The binder, an antibody Fv, covers a mostly helical surface of a bacterial DUF1330 domain-containing protein, along with a little neighbouring strand. All structures and binding effects here are computed, and only experiments could confirm them.

Target sequence: MPKGYLVGHFTLTDKARFMGEYGTKVVAILEECGGKVLVRGGPVAYREGETADIEVVVEFPDSEAAQQCLQSEAYRAIKAGRTDNSSGRLVIVDGV

Starting design: VH: EVQLQQSGPELVKPGASVKMSCKASGYNFILYPIHWNKQSHGKSLEWIGYIFQFFDFAGYNHKFKGKATLTVDKSSSTAYMDVRTLTSEDSAVYYCGRQLLDDGDYWGQGTTLTVSS VL: DVLMTQTPLSLPVSLGDQASISCRSSQTLLDSNGNHDLEWYLQKPGQSPKLLIYKVSNRASGVPDRFSGSGSGTDFTLKISRVEAEDLGVYYCFQIYPDKSTFGGGTKLEIK

Predicted complex (target, then binder):
């Protein structure tokens, strides 16, 4: 089974709300779902195109596990903390 | 199981700086923020700030911005607080605590700081 | 900055009485997720504070059901239905919103 990858590119529209309502809470939730954060928004070494404030990659056992995590009650309880306080995209894709 | 062990008492002179520590054990240190609080003798608790070690992010009470600096050493599961330009008003017990996510909180035993000439 | 006003400052009771402590914030604590991250702590003499209630109304593990929390927006209440000797001490409300936190001034629950 290929691994599943949750890939996020976010520009923060309200940094304080994003971190307090989502960022400080989501890491434990992802880990509980079997997610492993591989990229956590550190300095960007190379950029081409539009700038994002946060680059995130989370590895799951498969893409179904990643989808189930995003559909979980725990994740949905904090989702608005991200969607109301950032713009960008969040996708789930299979690895190789 | 979860424990936050704080460094021992400090007696320092006005104008100096102090660095106190909060060593975490019994849980995955990087997943949960650490809060720092101040309590002067006979007074209420004051929140200083928090640090979320996973993103190297710290948030501060405006009153303590520039006064306190929060850092971590992830390899030793230890949070630090530096308090600079000490005055007698900085004499207090300082607590670290793990931010609650659903079921329990954990506080260190406190570090007593005495600023005296 | 969010200010937390806690009343009363001192609450003398007899054992078995009901006690009620109020906390008011200077602005709404309602976040984008529909939560109020409002907590209540008890600090007994010589001890670190201990969590009683989180997210307004949820009792922390091991906290007796005589403790209850309620409220929304800017107004929050902690109630103790039957005060016991082990409940004496200083109670604090505490808010996290969103990257800043504030304690209330404390309420000393003491025997008449």
């Amino acid at each position: 089974m290929p691994k599943g990858y949750l890939v996020g590119h976010f520009t923060l529209t309200d940094k304080a709300r994003f971190m307090g309502e989502y960022g400080t809470k989501v890491v434990a939730i992802l880990e509980e779902c079997g997610g492993k954060v591989l990229v956590r928004g550190g300095p960007v070494a190379y950029r081409e195109g539009e700038t994002a404030d946060i680059e995130v990659v989370v590895e799951f056992p498969d893409s179904e596990a990643a989808q189930q995590c995003l559909q979980s009650e725990a994740y949905r309880a904090i989702k608005a903390g991200r969607t109301d306080n950032s713009s960008g995209r969040l996708v789930i894709v299979d690895g190789v | 199981e979860v424990q936050l062990q704080q460094s021992g008492p400090e007696l320092v002179k006005p104008g100096a700086s102090v660095k106190m520590s909060c060593k975490a054990s019994g849980y995955n240190f990087i997943l949960y923020p650490i809060h720092w609080n101040k309590q002067s003798h006979g007074k209420s608790l004051e929140w200083i700030g928090y640090i979320f070690q996973f993103f190297d992010f710290a948030g501060y009470n405006h009153k303590f911005k520039g006064k306190a600096t929060l850092t971590v050493d992830k390899s030793s599961s230890t949070a630090y607080m530096d308090v600079r330009t000490l005055t007698s008003e900085d004499s207090a017990v300082y607590y670290c605590g793990r931010q609650l996510l659903d079921d329990g909180d954990y506080w260190g035993q406190g570090t007593t700081l005495t600023v005296s000439s | 900055d969010v200010l937390m006003t806690q009343t009363p400052l001192s609450l003398p009771v007899s054992l078995g009485d009901q006690a009620s402590i109020s906390c008011r914030s200077s602005q709404t604590l309602l976040d984008s997720n529909g939560n109020h991250d409002l907590e209540w702590y008890l600090q007994k003499p010589g001890q670190s504070p201990k969590l009683l209630i989180y997210k307004v109304s949820n009792r922390a593990s091991g906290v007796p059901d005589r403790f209850s929390g309620s409220g929304s927006g800017t107004d929050f209440t902690l109630k103790i239905s039957r005060v016991e000797a082990e409940d004496l001490g200083v109670y604090y409300c505490f808010q996290i919103y969103p990257d800043k936190s504030t304690f209330g001034g404390g309420t000393k629950l003491e025997i008449k």

Numbering runs sequentially along each chain. Binder residues are marked heavy-chain or light-chain; all others are the target's.

## Step 1

Would heavy-chain Gln53 to Pro and Phe57 to Tyr, with light-chain Pro98 to Ala, make predicted binding worse or better?

Result: Better, and all three are carried forward. Heavy-chain Pro53 still only grazes Arg40, heavy-chain Tyr57 keeps the packing on Lys15 and Met19, and light-chain Ala98 stays against Ala16 and Arg17. New hydrogen bonds join light-chain Ser32 to Arg17 and the backbones of light-chain Asp99 and Ala16. Removing proline may let CDR-L3 settle, though no substitution is isolated.

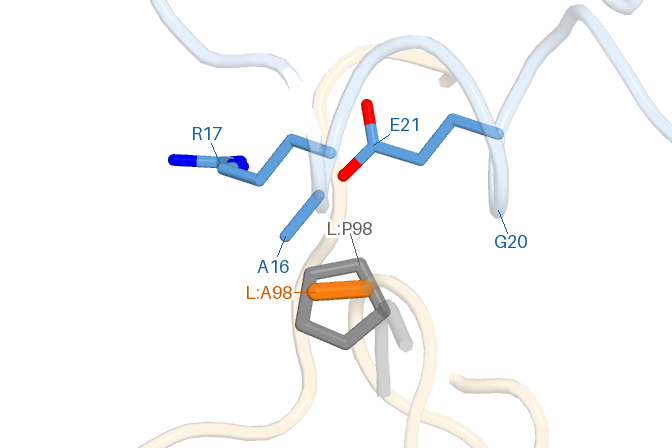
Light-chain Pro98 to Ala beside Ala16 and Arg17, with the old side chain gray, the new one orange and target residues blue. Each close-up shows one of several predicted models, with close polar atoms joined by dashes; the text follows the consensus of the predictions, so the two can differ.

## Step 2

How do heavy-chain Leu31 to Phe and light-chain Ala60 to Asp alter the modelled interaction?

Result: It is essentially unaltered, so neither is kept. Heavy-chain Phe31 packs on Val27 and Glu31 as leucine does but misses Ala28. Light-chain position 60 makes no lasting contact either way.

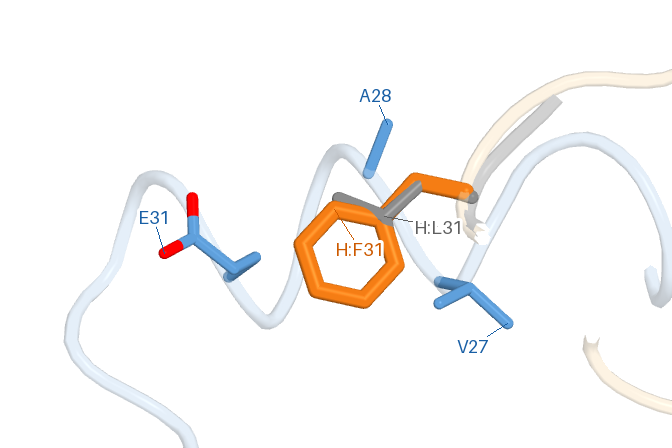
Heavy-chain Leu31 to Phe beside Val27, Ala28 and Glu31.

## Step 3

With heavy-chain Tyr32 to His and Leu100 to His, is predicted binding weaker or stronger than for the best design so far?

Result: Roughly equal, and neither is kept. Heavy-chain position 32 gives up its packing on Ala28, apparently a dispensable contact. Heavy-chain position 100 stays off the target.

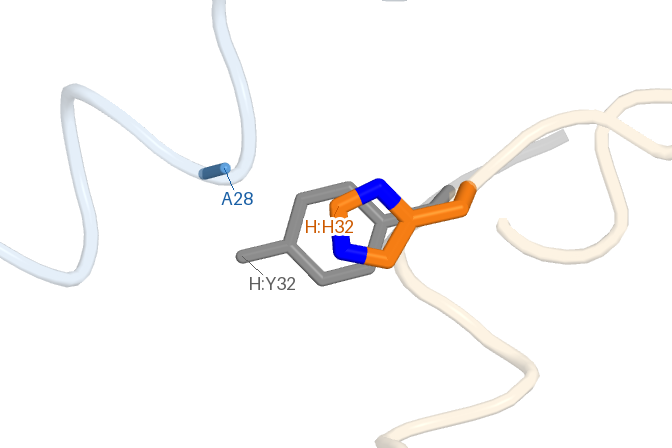
Heavy-chain Tyr32 to His near Ala28.

## Step 4

True or false: heavy-chain Pro33 to Thr and Phe54 to Glu, with light-chain Leu30 to Gln, would outperform the best design so far?

Result: False, the variant is predicted to underperform. Heavy-chain Glu54 forms a salt bridge with Arg40 but abandons phenylalanine's packing on Val27 and Val37, and the charge pair may not repay that lost hydrophobic cover. Heavy-chain Thr33 still meets Thr24, while light-chain position 30 loses a faint touch on Arg17.

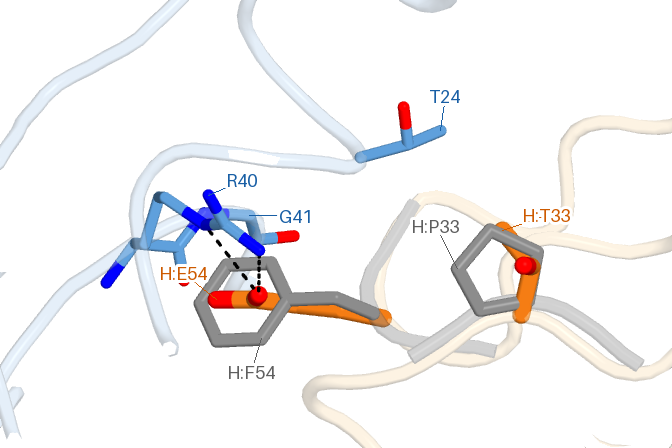
Heavy-chain Phe54 to Glu and Pro33 to Thr near Thr24, Arg40 and Gly41, with the old binder laid onto the new pose.

## Step 5

Should light-chain Leu30 to Asp, Asp31 to Tyr and Ser32 to His bind worse than the best design so far?

Result: Yes, far worse by prediction. Light-chain Asp30 and Tyr31 hold no target contact. Light-chain His32 still bonds to Glu21 but loses serine's hydrogen bonds to Arg17 and Asn85. Larger rings may fit poorly in this polar cluster.

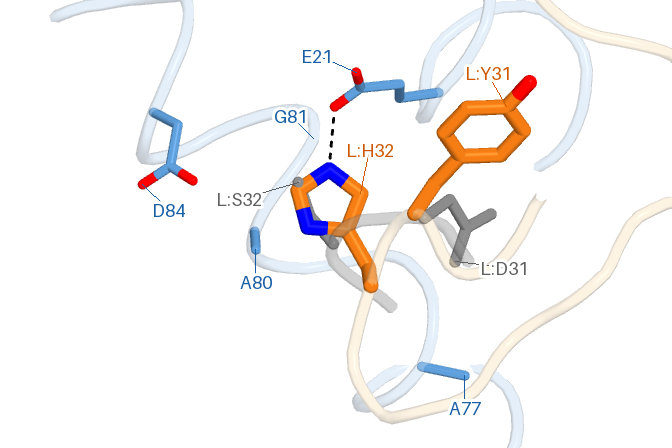
Light-chain Ser32 to His and Asp31 to Tyr near Glu21, Ala80 and Asp84, with the old binder laid onto the new pose.

## Step 6

Would heavy-chain Tyr57 to Lys and light-chain Asn33 to Asp make predicted binding worse or better?

Result: Far worse, with a different pose. Heavy-chain position 57 leaves Lys15 and Met19. Light-chain Asn33 hydrogen-bonds to the backbone of Glu21, Ala80 and Gly81, whereas aspartate makes no stable contact. Aspartate cannot donate to backbone carbonyls, and lysine may be repelled by Lys15; either could matter.

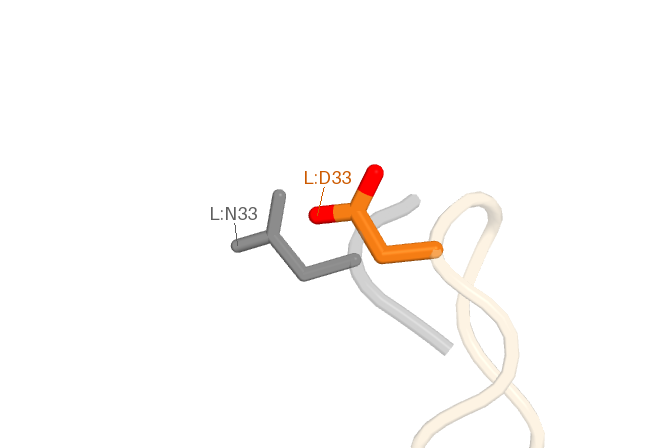
Light-chain Asn33 to Asp, with the old binder laid onto the new pose and no target residue close enough to draw.

## Step 7

How do heavy-chain Pro33 to Ala and light-chain Asp99 to Ser alter the modelled interaction?

Result: It is diminished. Heavy-chain Ala33 no longer reaches Thr24, and light-chain Ser99 merely brushes Ala16, without the backbone hydrogen bond. Both smaller side chains give up packing, so the cost may be shared.

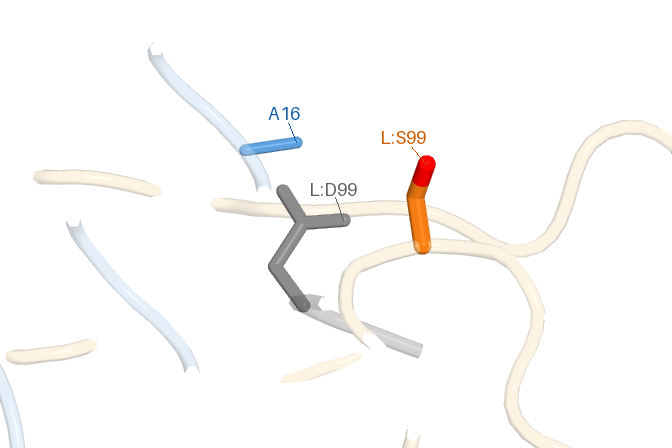
Light-chain Asp99 to Ser beside Ala16.

## Step 8

With heavy-chain Pro33 to Asn and light-chain Tyr97 to Glu, is predicted binding weaker or stronger?

Result: Roughly equal, so neither is kept. Heavy-chain Asn33 preserves the Thr24 packing. Light-chain Glu97 turns a faint touch on Arg17 into a salt bridge but sits near the like-charged Glu21. Light-chain Asp37 also loses its salt bridge to Lys25, so gains and losses may cancel.

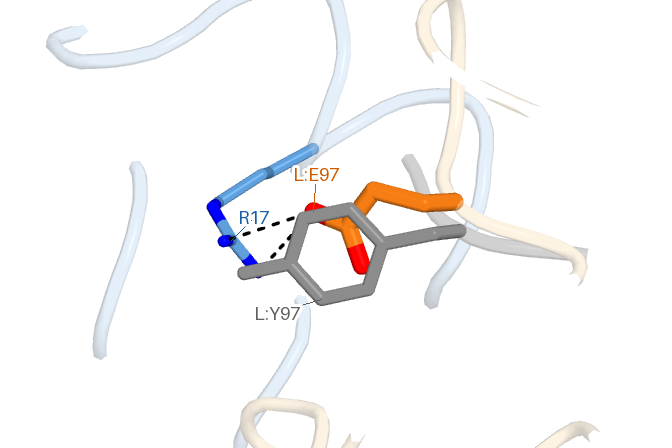
Light-chain Tyr97 to Glu beside Arg17.

## Step 9

True or false: heavy-chain Phe52 to Asn and Phe54 to Glu, with light-chain Asp31 to Gln, would outperform the best design so far?

Result: False, the prediction is far worse. Heavy-chain Asn52 loses phenylalanine's packing on Thr24 and Val27, and heavy-chain Glu54 again trades Val27 and Val37 for a salt bridge with Arg40. Light-chain Gln31 removes a like-charge pairing with Glu21, but any benefit seems swamped by the lost aromatic packing.

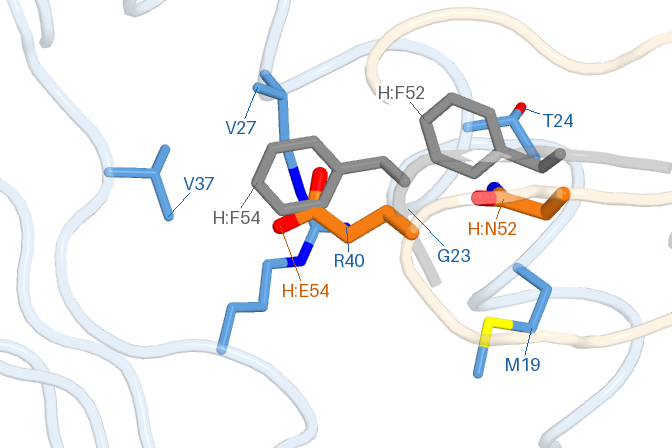
Heavy-chain Phe54 to Glu and Phe52 to Asn near Thr24, Val27, Val37 and Arg40.

## Step 10

Should heavy-chain Tyr32 to Asn and light-chain Ser32 to Asn bind worse than the best design so far?

Result: Yes, worse in the model. Heavy-chain Asn32 leaves Ala28, a loss tolerated in step 3. Light-chain Asn32 still bonds to Glu21 but not to Arg17 or Asn85, again suggesting that the small serine fits better.

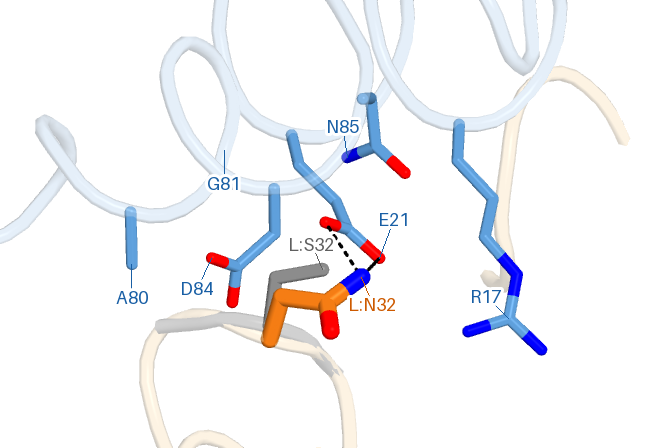
Light-chain Ser32 to Asn among Arg17, Glu21, Asp84 and Asn85.

## Step 11

Would heavy-chain Asn28 to His and light-chain Asp31 to Arg make predicted binding worse or better?

Result: Far worse. Heavy-chain Asn28 only skims Glu31, while light-chain Asp31 lies against Glu21, where arginine might seem a natural partner. Yet the variant has no reliable placement on the target, so contacts cannot explain the drop.

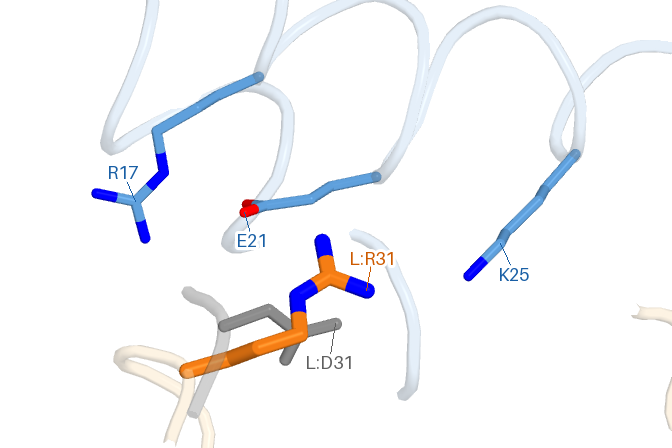
Light-chain Asp31 to Arg near Arg17, Glu21 and Lys25, with the variant laid onto the earlier design's pose.

## Step 12

How do heavy-chain Phe52 to Tyr and Tyr57 to Arg, with light-chain Asp31 to Tyr, alter the modelled interaction?

Result: It is greatly diminished, and the pose is too uncertain to read. The replaced residues pack on Thr24 and Val27, on Lys15 and Met19, and on Glu21, respectively. Disturbing these patches together may leave too little to anchor the binder.

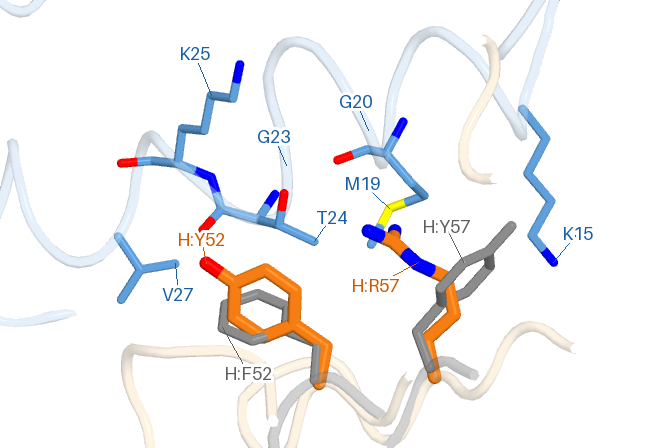
Heavy-chain Phe52 to Tyr and Tyr57 to Arg near Lys15, Met19, Thr24 and Val27, with the variant laid onto the earlier design's pose.

## Step 13

With heavy-chain Ala58 to Thr and Leu101 to Ile, is predicted binding weaker or stronger?

Result: Stronger, and both are carried forward. Neither position holds a target contact just before or after the change, so contacts do not explain the gain. The β-branched side chains might steady CDR-H2 or CDR-H3.

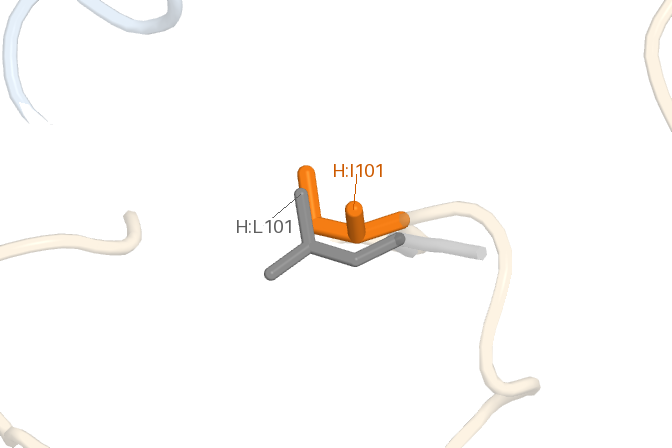
Heavy-chain Leu101 to Ile, with no target residue close enough to draw.

## Step 14

True or false: heavy-chain Leu31 to Phe and light-chain Leu29 to Ile would outperform the best design so far?

Result: False, they are predicted to tie, and neither is kept. Heavy-chain Phe31 again keeps Val27 and Glu31 but drops Ala28, so the ring seems to add nothing. Light-chain position 29 remains off the target.

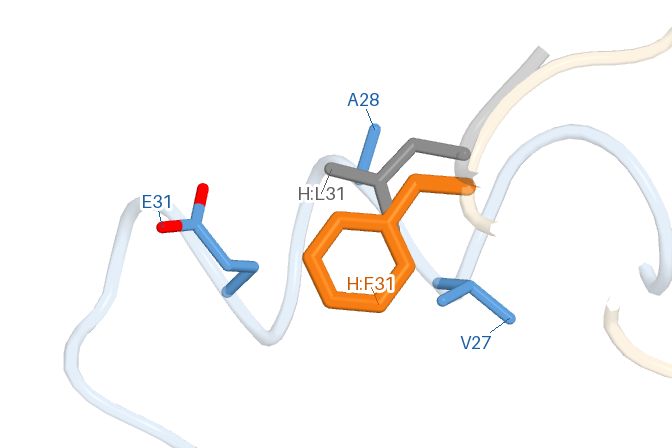
Heavy-chain Leu31 to Phe beside Val27, Ala28 and Glu31.

## Step 15

Should heavy-chain Leu31 to Phe and Tyr32 to His, with light-chain Asp99 to Gly, bind worse than the best design so far?

Result: Yes, worse by prediction. Both heavy-chain substitutions loosen contact with Ala28, and light-chain Gly99 loses the packing and backbone bond at Ala16. Each heavy-chain change appeared in an earlier tie, so suspicion falls on the flexible glycine, though their combination could also matter.

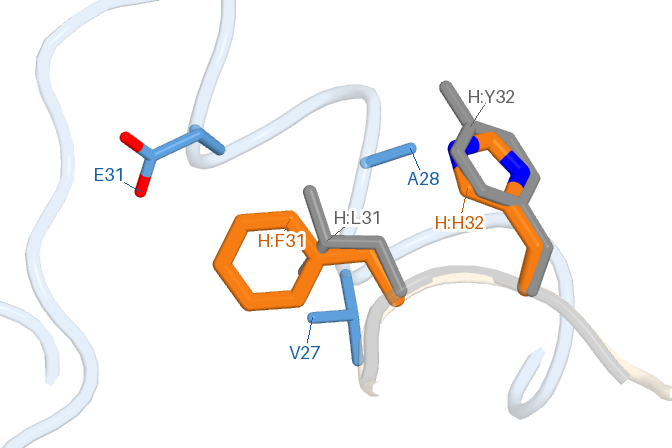
Heavy-chain Leu31 to Phe and Tyr32 to His near Val27, Ala28 and Glu31.

## Step 16

Would heavy-chain Tyr57 to Ser, with light-chain Ala98 to Pro and Asp99 to Glu, make predicted binding worse or better?

Result: Worse. Heavy-chain Ser57 leaves Lys15 and scarcely reaches Met19. Light-chain Pro98 and Glu99 still pack on Ala16, but the backbone bond gained in step 1 disappears. Either loss could contribute.

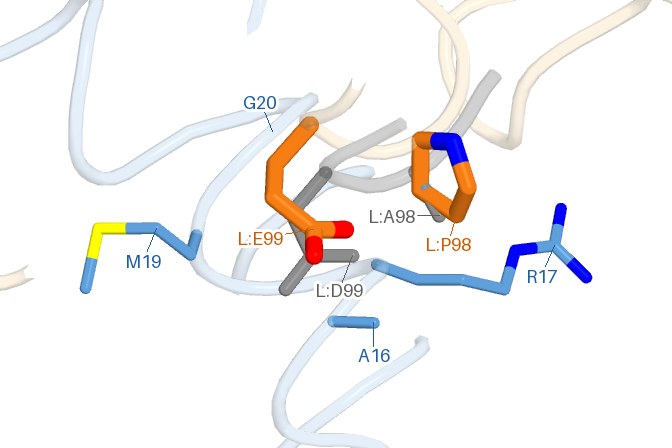
Light-chain Ala98 to Pro and Asp99 to Glu near Ala16 and Arg17.

## Step 17

How do heavy-chain Phe52 to Asp, light-chain His36 to Tyr and light-chain Asp99 to Gly alter the modelled interaction?

Result: It is greatly diminished. Heavy-chain Asp52 keeps Thr24 but loses Val27, putting a charge where a nonpolar ring probably fits better. Light-chain Gly99 again loosens from Ala16, and light-chain position 36 stays out of contact.

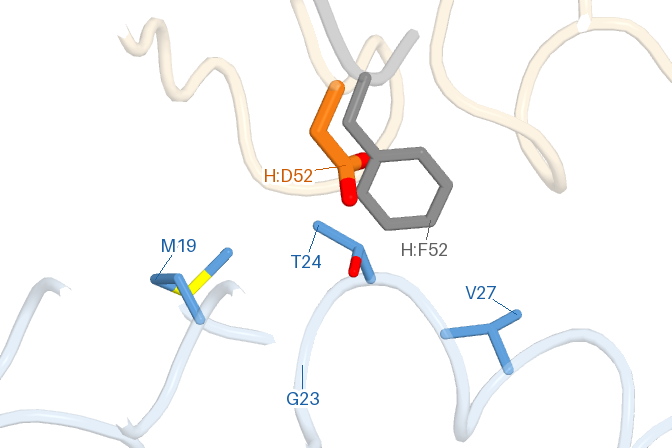
Heavy-chain Phe52 to Asp near Thr24 and Val27.

## Step 18

With heavy-chain Tyr50 to His, Phe52 to Tyr and Tyr57 to Arg, is predicted binding weaker or stronger?

Result: Far weaker, and the binder sits differently. Heavy-chain His50 leaves Thr24, and heavy-chain Tyr52 moves from Thr24 and Val27 to Lys15 and Met19. Heavy-chain Arg57 pairs with Asp53 but lies near the like-charged Lys15. The original pose probably depends on this aromatic cluster.

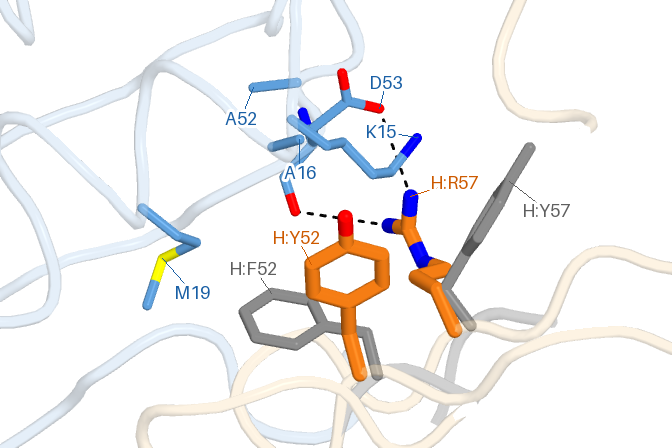
Heavy-chain Phe52 to Tyr and Tyr57 to Arg near Lys15, Met19 and Asp53, with the old binder laid onto the new pose.

## What the target wants

The best design overall comes from step 13 and is predicted to bind far better than the start, with a confidently modelled interface. It carries heavy-chain Pro53, Tyr57, Thr58 and Ile101, and light-chain Ala98.

Final design: VH: EVQLQQSGPELVKPGASVKMSCKASGYNFILYPIHWNKQSHGKSLEWIGYIFPFFDYTGYNHKFKGKATLTVDKSSSTAYMDVRTLTSEDSAVYYCGRQLIDDGDYWGQGTTLTVSS VL: DVLMTQTPLSLPVSLGDQASISCRSSQTLLDSNGNHDLEWYLQKPGQSPKLLIYKVSNRASGVPDRFSGSGSGTDFTLKISRVEAEDLGVYYCFQIYADKSTFGGGTKLEIK

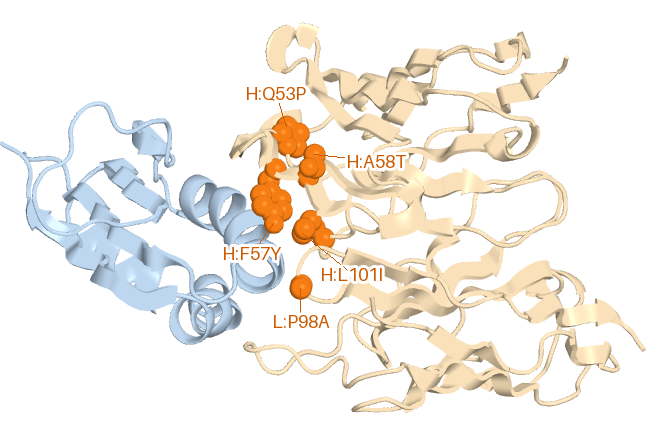
The final complex, with the target pale blue, the binder pale orange and side chains that differ from the start as orange spheres.

The predictions favor aromatic cover from CDR-H2: heavy-chain Phe52 on Thr24 and Val27, heavy-chain Phe54 on Val27, Val37 and Arg40, and heavy-chain Tyr57 on Lys15 and Met19. Heavy-chain positions 31 and 32 appear more tolerant.

Around Glu21 they favor compact polar side chains: light-chain Ser32 bonding to Arg17, Glu21 and Asn85, and light-chain Asn33 bonding to target backbone. Light-chain Asp31 is worth keeping despite its charge, since every variant replacing it fares far worse. At Ala16 they favor light-chain Ala98 and Asp99, with the backbone hydrogen bond intact.

Because substitutions come in groups, these preferences are inferences. The predictions argue against trading aromatic packing for salt bridges, placing positive charge near Lys15, and enlarging light-chain positions 31 and 32.